The target is a helix-hairpin-helix DNA-binding motif class 1 domain-containing protein from a Gemmatimonadota bacterium.

Target sequence: MQSSTTPRPNALRETARRAAQLARPLLPGERVDLDHADVSEITRLPRIGPALAQRIVAWRSEHGPFGTLARLDSVPGVGAKLLDAIRPFVVQP

Starting antibody Fv, with each chain numbered sequentially: VH: QVQLVESGGGVVQPGRSLRLSCAASGFTFSDAEMHWVRQAPGKGLEWVALIKSVSGEKYYSDSVKGRFTISRDNSKNTLYLQLKSLRPDDTAVYYCVGIFNDDNNDLKEHWGQGTLVTVSS VL: DIQMTQSPSSLSASIGDRVTITCRASRHIENMLNWYQHKPGRAPKLLIYEASNLQAGVPSRFSGSGSGTDFTFTISSLQPEDFATYYCQQNYGNRYAFGGGTKVDIK

Predicted structure:
């Protein structure tokens, strides 16, 4: 039974594969569901860094799902130009 | 050139209503998160309300919630503040403020010159 | 509402002095804090955004630091045009608030 405090070699390889997958740009047709996605997936969207992605997830945890893309602007730091940029890459209502 | 021009201020009695307007030009108004900020004579700045650019969600300070209504008409590039149940401590210069990111993602913040509301008997 | 406690409420300083102003938020606001300069008869001017970022066109003698609840604004060498009232302002969570202001007067 593995210790929970130190990653094993296989766990490090899986972490590296997920990191590489999440570092790539979104392909056409790939969509992020803002009501369920984690910080790593949200960070793949254009103009969204880790800090803003964390803020999006925290807002959703406190206030419930966004429901519409427009309501994402309730998160500080999200404005009209950011919403236009991410619209092709998010699950539509 | 960005301009924000407030109007509609004046002298009114307590309990009355007033509507402020802010005419905007020189930027894409629908991109901007719009705010009202006021300053009472001899006092500091006080945030009053905001309206989000896309969702249209509205937020108010506790001091005005339930009495003031912020709204916008993007087709007229105009921001509004409806002030109801006015009190003497609502006396202030009211500023229109627009906040948006430009095409280079630089933060832009523009202030109007303000309009004076005086609430007195 | 998040309360902003700004200190001091006023100070006197000479040209060339280092001026330090602090703001404390009643809860954690990340780096979502701005600093404004306000002179009578003029609209307030944004100097620092997101705690430490200098707005374009603002002289480098102005700086900001901090995160969470404690924030500091500094003028490294006070100039004649810097006599004004300074405000911190939090924009966390869509319920904005200004600090009480700090009037910087000539000594």
């Amino acid at each position: 039974m593995q210790s929970s405090t130190t990653p094993r070699p296989n766990a490090l390889r899986e972490t590296a594969r997920r990191a590489a997958q999440l570092a790539r740009p979104l392909l056409p047709g790939e969509r992020v569901d803002l009501d369920h996605a984690d910080v790593s997936e949200i960070t793949r969207l254009p103009r969204i860094g880790p800090a803003l992605a964390q803020r999006i997830v925290a807002w959703r945890s406190e206030h419930g799902p966004f429901g519409t893309l427009a309501r994402l602007d309730s998160v500080p730091g999200v404005g009209a130009k950011l919403l236009d940029a991410i619209r092709p890459f998010v699950v539509q209502p | 050139q960005v301009q924000l021009v407030e109007s509609g201020g004046g002298v009114v009695q307590p309990g009355r209503s007033l509507r402020l307007s802010c005419a905007a030009s020189g930027f894409t108004f629908s991109d901007a998160e719009m705010h009202w900020v006021r300053q009472a004579p001899g006092k500091g700045l006080e945030w009053v309300a905001l309206i989000k650019s896309v969702s249209g969600e509205k937020y108010y300070s506790d001091s005005v919630k339930g009495r003031f209504t912020i709204s916008r008409d993007n087709s007229k590039n105009t921001l509004y503040l409806q002030l109801k149940s006015l009190r003497p401590d609502d006396t202030a210069v009211y500023y229109c403020v627009g906040i948006f990111n430009d095409d280079n993602n630089d933060l832009k913040e523009h202030w109007g010159q303000g309009t004076l509301v005086t609430v007195s008997s | 509402d998040i309360q902003m406690t700004q200190s001091p409420s006023s100070l006197s300083a000479s040209i060339g002095d280092r001026v330090t102003i602090t703001c404390r938020a009643s809860r954690h606001i990340e780096n979502m804090l701005n600093w404004y300069q306000h002179k009578p008869g003029r609209a307030p001017k944004l100097l620092i955004y997101e705690a430490s970022n200098l707005q374009a066109g603002v002289p480098s003698r102005f700086s900001g630091s901090g995160s969470g609840t404690d924030f500091t604004f500094t003028i490294s060498s006070l100039q004649p045009e810097d006599f004004a009232t300074y405000y911190c302002q939090q924009n966390y969570g869509n319920r904005y608030a200004f600090g009480g202001g700090t009037k910087v007067d000539i000594k």

All structures and changes in binding described here were computed, not measured.

## Round 1: heavy 55 and the light loops

Heavy S55G with light N31Y/Y92R/G93I was predicted to bind far worse than the starting design. The variant could not be placed reliably on the target. Heavy Ser55 had rested against target Ala70 and Arg71 and hydrogen-bonded to Asp73 through both backbone and side chain. Losing its hydroxyl may have mattered, as may the new bulk at light positions that had made little or no contact.

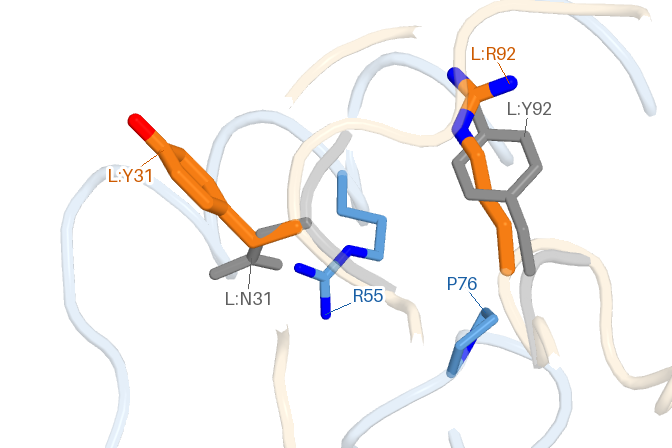
Light N31Y/Y92R overlaid on the earlier pose near target Arg55 and Pro76, with old side chains gray, new ones orange and target residues blue. Each close-up shows one of several predicted models, with close polar atoms joined by dashes; some don't hold up in repeat predictions, and the text doesn't count them.

## Round 2: heavy 57 and the third loops

Heavy E57L/N105P/L107V with light N91S was a predicted gain for binding and became the current lead. Heavy Glu57 had formed a salt bridge with target Arg71 and a hydrogen bond with Ser74, whereas leucine only brushed Arg71. Heavy Asn105's hydrogen bond to target Arg47 disappeared, as did heavy Asp103's salt bridge to target Lys81. Heavy Val107 and light Ser91 made no lasting contact. These losses did not explain the gain.

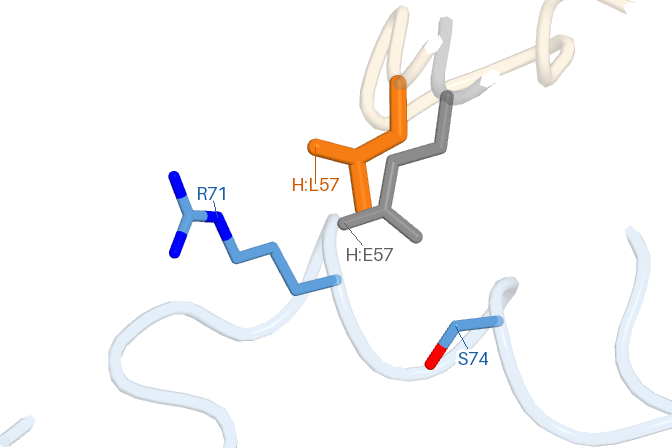
Heavy E57L beside target Arg71 and Ser74.

## Round 3: heavy 53 and 101

For modelled binding, heavy S53G/N101L was very harmful, leaving no dependable pose. Heavy Ser53 had only grazed target Asp73 and Ala80, and heavy Asn101 the target's Gly77–Gly79 loop. Glycine may have loosened the antibody loop, or leucine may have suited the target's polar backbone poorly.

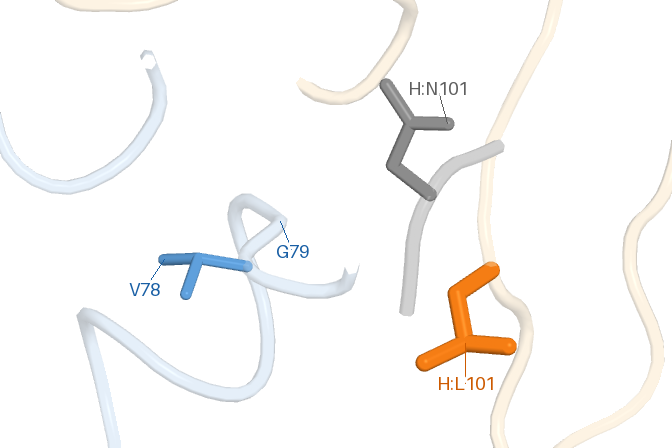
Heavy N101L overlaid on the earlier pose near target Val78 and Gly79.

## Round 4: heavy 55 and 102

In the predictions, heavy S55N/D102A behaved as a severely compromised binder with no settled position. Heavy Asp102 had lain against target Gly79 and Lys81, hydrogen-bonding to the backbone of Lys81 and Leu82. These sit at the start of a helix, where free amide groups welcome a carboxylate. Alanine cannot supply one, though asparagine may also have disturbed heavy Ser55's hold on target Asp73.

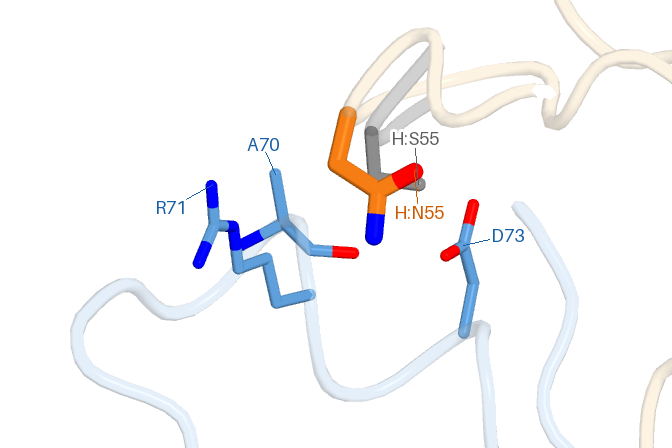
Heavy S55N overlaid on the earlier pose near target Ala70, Arg71 and Asp73.

## Round 5: another pair at heavy 53 and 101

According to the structural model, heavy S53T/N101E left binding about the same, and the current lead stayed. Threonine kept serine's faint contacts, while heavy Glu101 met target Gly77 and hydrogen-bonded to its backbone. The pose shifted: heavy Asp102 gained a bond to the target's Gly79 backbone, but heavy Asp31 left target Ala80. The gains and losses may have cancelled.

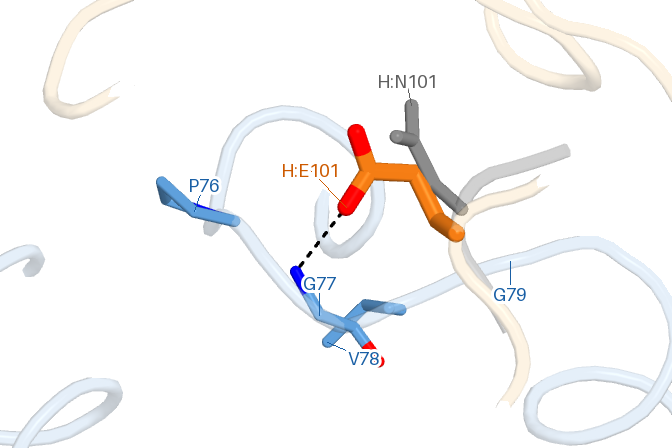
Heavy N101E beside target Pro76, Gly77, Val78 and Gly79.

## Round 6: heavy 53 and 102

Relative to the current lead, heavy S53N/D102A was predicted to be highly detrimental. No trustworthy pose emerged, even with heavy Ser55 intact. That added suspicion to the loss of heavy Asp102's backbone bonds, although asparagine near target Asp73 and Ala80 could have contributed.

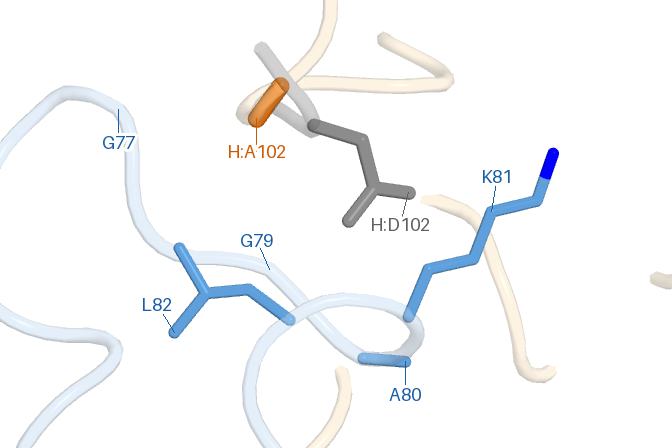
Heavy D102A with target Gly77, Gly79, Ala80, Lys81 and Leu82.

## Round 7: heavy 33, 52 and 57, light 93

Heavy E33I/K52R/L57N with light G93S was judged far worse in computed binding. Heavy Arg52 kept lysine's bond to the target's Asp73 backbone and added one to Val78, while heavy Asn57 and Tyr59 bonded to target Ser74. However, heavy Ser55 lost its packing against target Ala70 and Arg71. Light Ser93 skimmed target Pro76. Heavy position 33 made no steady contact either way, so any effect there was probably indirect.

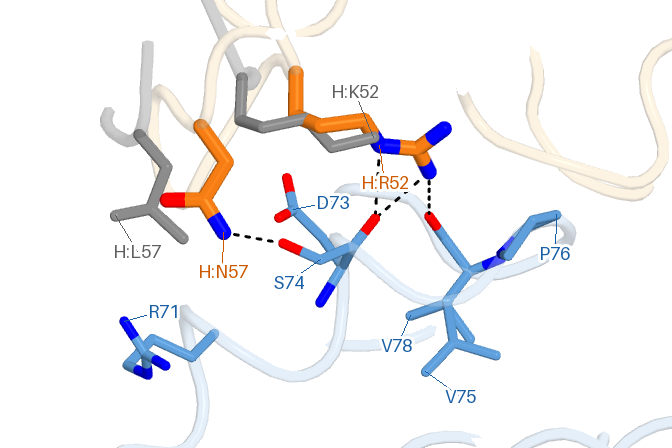
Heavy K52R/L57N with target Arg71, Asp73, Ser74, Val75, Pro76 and Val78.

## Round 8: heavy 52 and light 93

Heavy K52R with light G93S was a predicted loss for binding. Arginine still lay against target Asp73 and Ser74, but this time lacked lysine's backbone hydrogen bond. Light Ser93 lost glycine's faint touch on target Trp59. Both arginine variants fared poorly, suggesting that its broader tip fitted less well than lysine's compact amine.

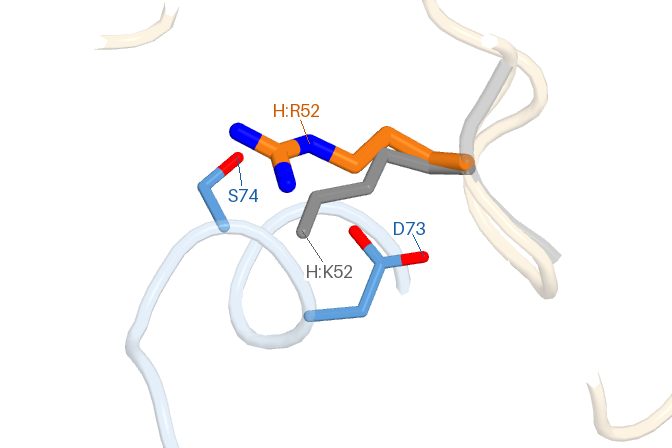
Heavy K52R beside target Asp73 and Ser74.

## Round 9: heavy 101 and 102

For predicted binding, heavy N101Q/D102S was roughly inconsequential and was not kept. Heavy Ser102 lost aspartate's contacts, while heavy Gln101 reached lightly across target Gly77 and Gly79–Leu82. Glutamine may have partly compensated, but the contacts did not fully explain this tolerance. Aspartate was evidently replaceable in this pairing.

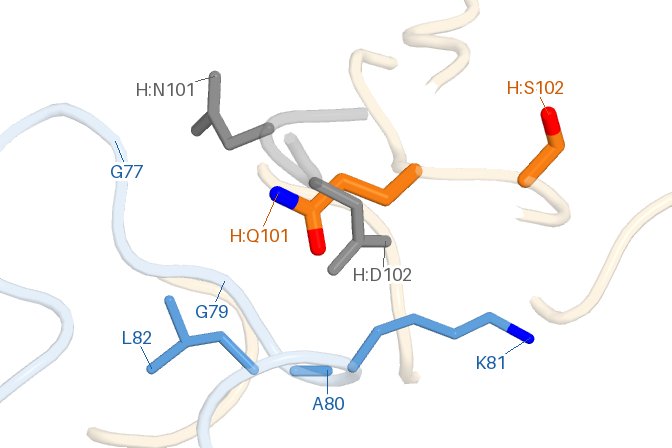
Heavy N101Q/D102S near target Gly77 and Gly79–Leu82, with the old binder overlaid on the new pose.

## Round 10: heavy 99 and 103

Heavy I99A/D103S behaved as an improved binder in the model and became the current lead. Heavy Asp103, by then salt-bridged to target Arg47, gave up that pairing, and heavy position 99 made no steady contact before or after. Meanwhile, heavy Asp102 gained a hydrogen bond to the target's Gly79 backbone. The smaller side chains perhaps let the loop settle better against the start of the helix.

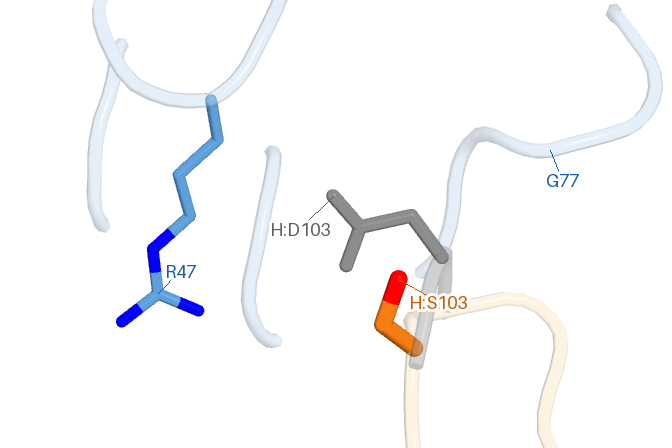
Heavy D103S near target Arg47 and Gly77.

## Round 11: heavy 104 and light 93

According to the model, heavy N104L with light G93S increased binding, and both changes entered the current lead. Heavy position 104 stayed out of steady contact, and light position 93 moved its faint touch from target Trp59 to Pro76. Heavy Asp102 gained packing against target Leu82, and light Met32 against target Arg55, while light Arg27 lost a salt bridge to target Glu62. Closer seating may have outweighed that loss. Serine's presence here also made heavy Arg52 the likelier problem in round 8.

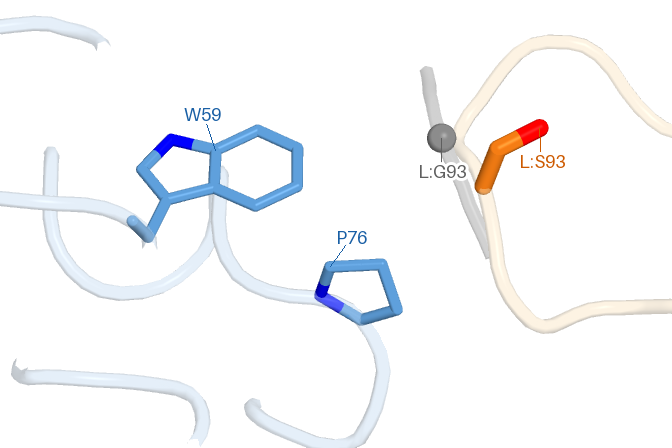
Light G93S near target Trp59 and Pro76.

## Round 12: heavy 55 and light 94

Heavy S55H with light N94I was expected to be strongly detrimental to binding, and its placement was uncertain. Histidine put a ring where heavy Ser55's small hydroxyl had bonded to target Asp73. Isoleucine removed the amide of light Asn94, which had bonded to the target's Ser74 backbone. Either could have undermined the grip on this stretch.

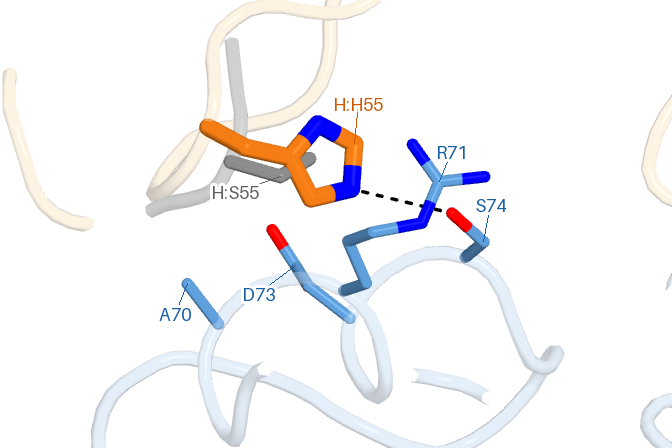
Heavy S55H overlaid on the earlier pose near target Ala70, Arg71, Asp73 and Ser74.

## Round 13: heavy 53, 57 and 103, light 32

Against the current lead, the predicted binding of heavy S53A/L57E/S103V with light M32T was worse. Heavy Glu57 restored its salt bridge to target Arg71, heavy Asn101 gained packing on target Gly77, and heavy Ala53 and Val103 made only glancing contacts. Light Met32 had lain across target Arg55 and Pro76, but the shorter threonine merely brushed Arg55. That lost nonpolar contact was a plausible cost.

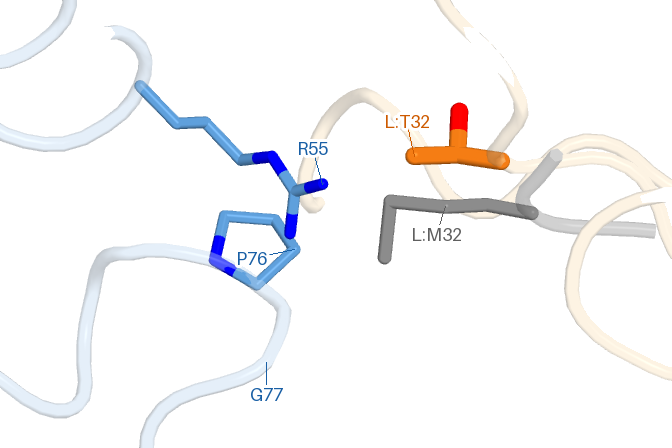
Light M32T near target Arg55, Pro76 and Gly77.

## Round 14: heavy 31 and 102

Heavy D31A/D102N was a computed loss for binding. Heavy Ala31 kept little of aspartate's contact with target Ala80. Heavy Asp102 had bonded to target Arg47 through its own backbone and to the backbone of Gly79, Lys81 and Leu82, yet asparagine only grazed Lys81. With sizes so similar, charge probably mattered to that network, at least without round 9's neighboring glutamine.

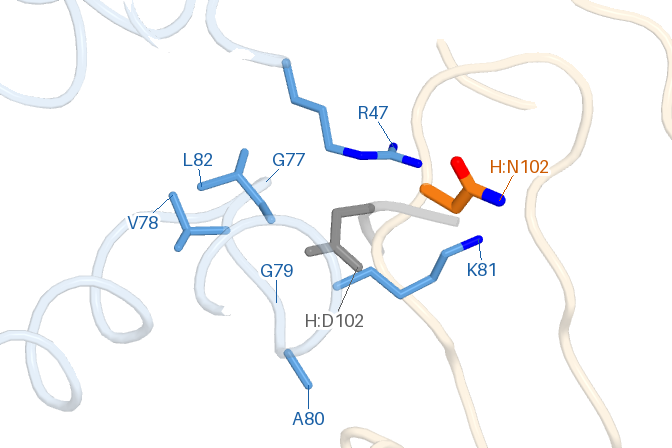
Heavy D102N with target Arg47 and Gly77–Leu82.

## Round 15: heavy 52, 55, 57 and 103

For binding in the model, heavy K52L/S55G/L57F/S103I was very harmful, and no convincing pose was found. Leucine and glycine removed the amine and hydroxyl that had bonded to target Asp73, a likely cause. Phenylalanine and isoleucine also added bulk where contact had been slight.

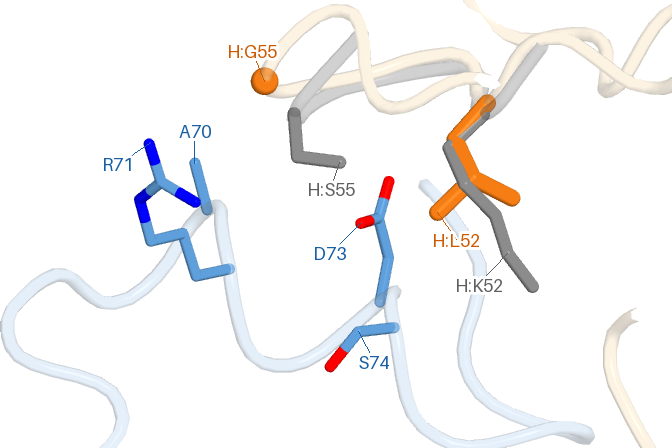
Heavy K52L/S55G overlaid on the earlier pose near target Ala70, Arg71, Asp73 and Ser74.

## Round 16: heavy 31 and light 93

Heavy D31E with light S93M behaved as a weaker binder in the predictions. The longer heavy Glu31 kept contact with target Ala80 and formed a salt bridge with Lys81, but came close to Asp84, where repulsion may have offset the benefit. Light Met93 traded a faint contact with target Pro76 for equally faint ones with Trp59 and His63. Heavy Lys52 also lost its packing against target Ser74.

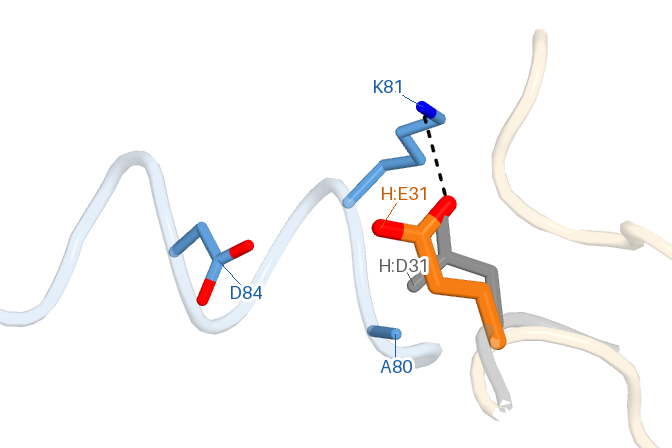
Heavy D31E with target Ala80, Lys81 and Asp84.

## Round 17: heavy 31 and 53

According to the model, heavy D31S/S53W greatly decreased binding. Heavy Trp53 spread over target Asp73, Val78–Ala80 and Leu83, but heavy Val54 lost target Ala80 and Leu83, and heavy Asp102 lost target Leu82. Heavy Ser31 scarcely reached target Ala80. The large ring apparently displaced useful contacts, and a new bond from heavy Tyr59 to target Ser74 did not make up for it.

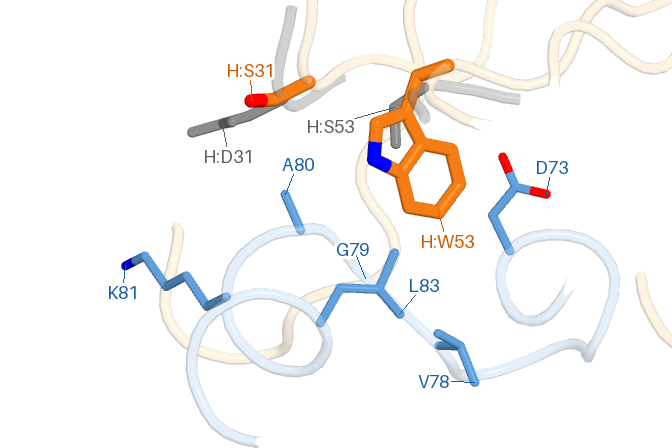
Heavy D31S/S53W with target Asp73, Val78–Lys81 and Leu83.

## What this target wants

The best design came from round 11 and carried heavy E57L/I99A/D103S/N104L/N105P/L107V with light N91S/G93S. It was predicted to bind far better than the start, with a confidently modelled interface.

Final sequence: VH: QVQLVESGGGVVQPGRSLRLSCAASGFTFSDAEMHWVRQAPGKGLEWVALIKSVSGLKYYSDSVKGRFTISRDNSKNTLYLQLKSLRPDDTAVYYCVGAFNDSLPDVKEHWGQGTLVTVSS VL: DIQMTQSPSSLSASIGDRVTITCRASRHIENMLNWYQHKPGRAPKLLIYEASNLQAGVPSRFSGSGSGTDFTFTISSLQPEDFATYYCQQSYSNRYAFGGGTKVDIK

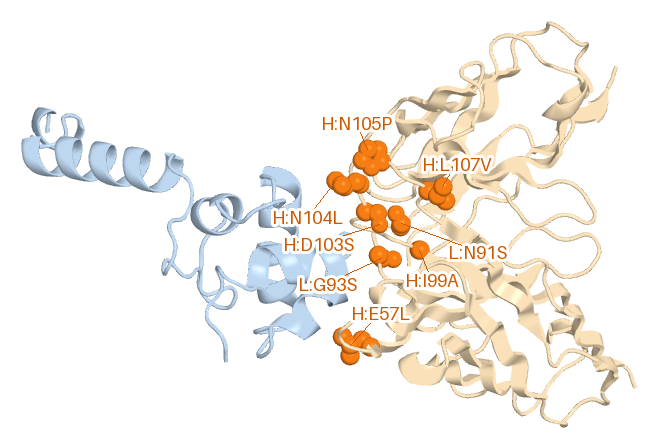
The final complex, with the target pale blue, the binder pale orange and side chains differing from the start as orange spheres.

Because changes always came in groups, individual preferences remain inferences. Around target Asp73, the predictions favor lysine at heavy 52 and a small hydroxyl at heavy 55, with the nonpolar heavy Val54 covering target Ala70, Ala80 and Leu83. At the target's Gly79–Leu82 backbone they favor aspartate at heavy 102, although serine was tolerated beside heavy Gln101, and a short acid at heavy 31 against target Ala80. On the light chain, acidic Glu30 pairs with target Arg55, the long nonpolar Met32 covers target Arg55 and Pro76, and polar Asn94 bonds to the target's Ser74 backbone.

The predictions argue against bulk at heavy 53, replacing heavy Lys52 or Ser55, and extending an acid toward target Asp84. They also discourage chasing salt bridges for their own sake: every improvement gave one up, and the later gains came with closer contact from residues already at the interface.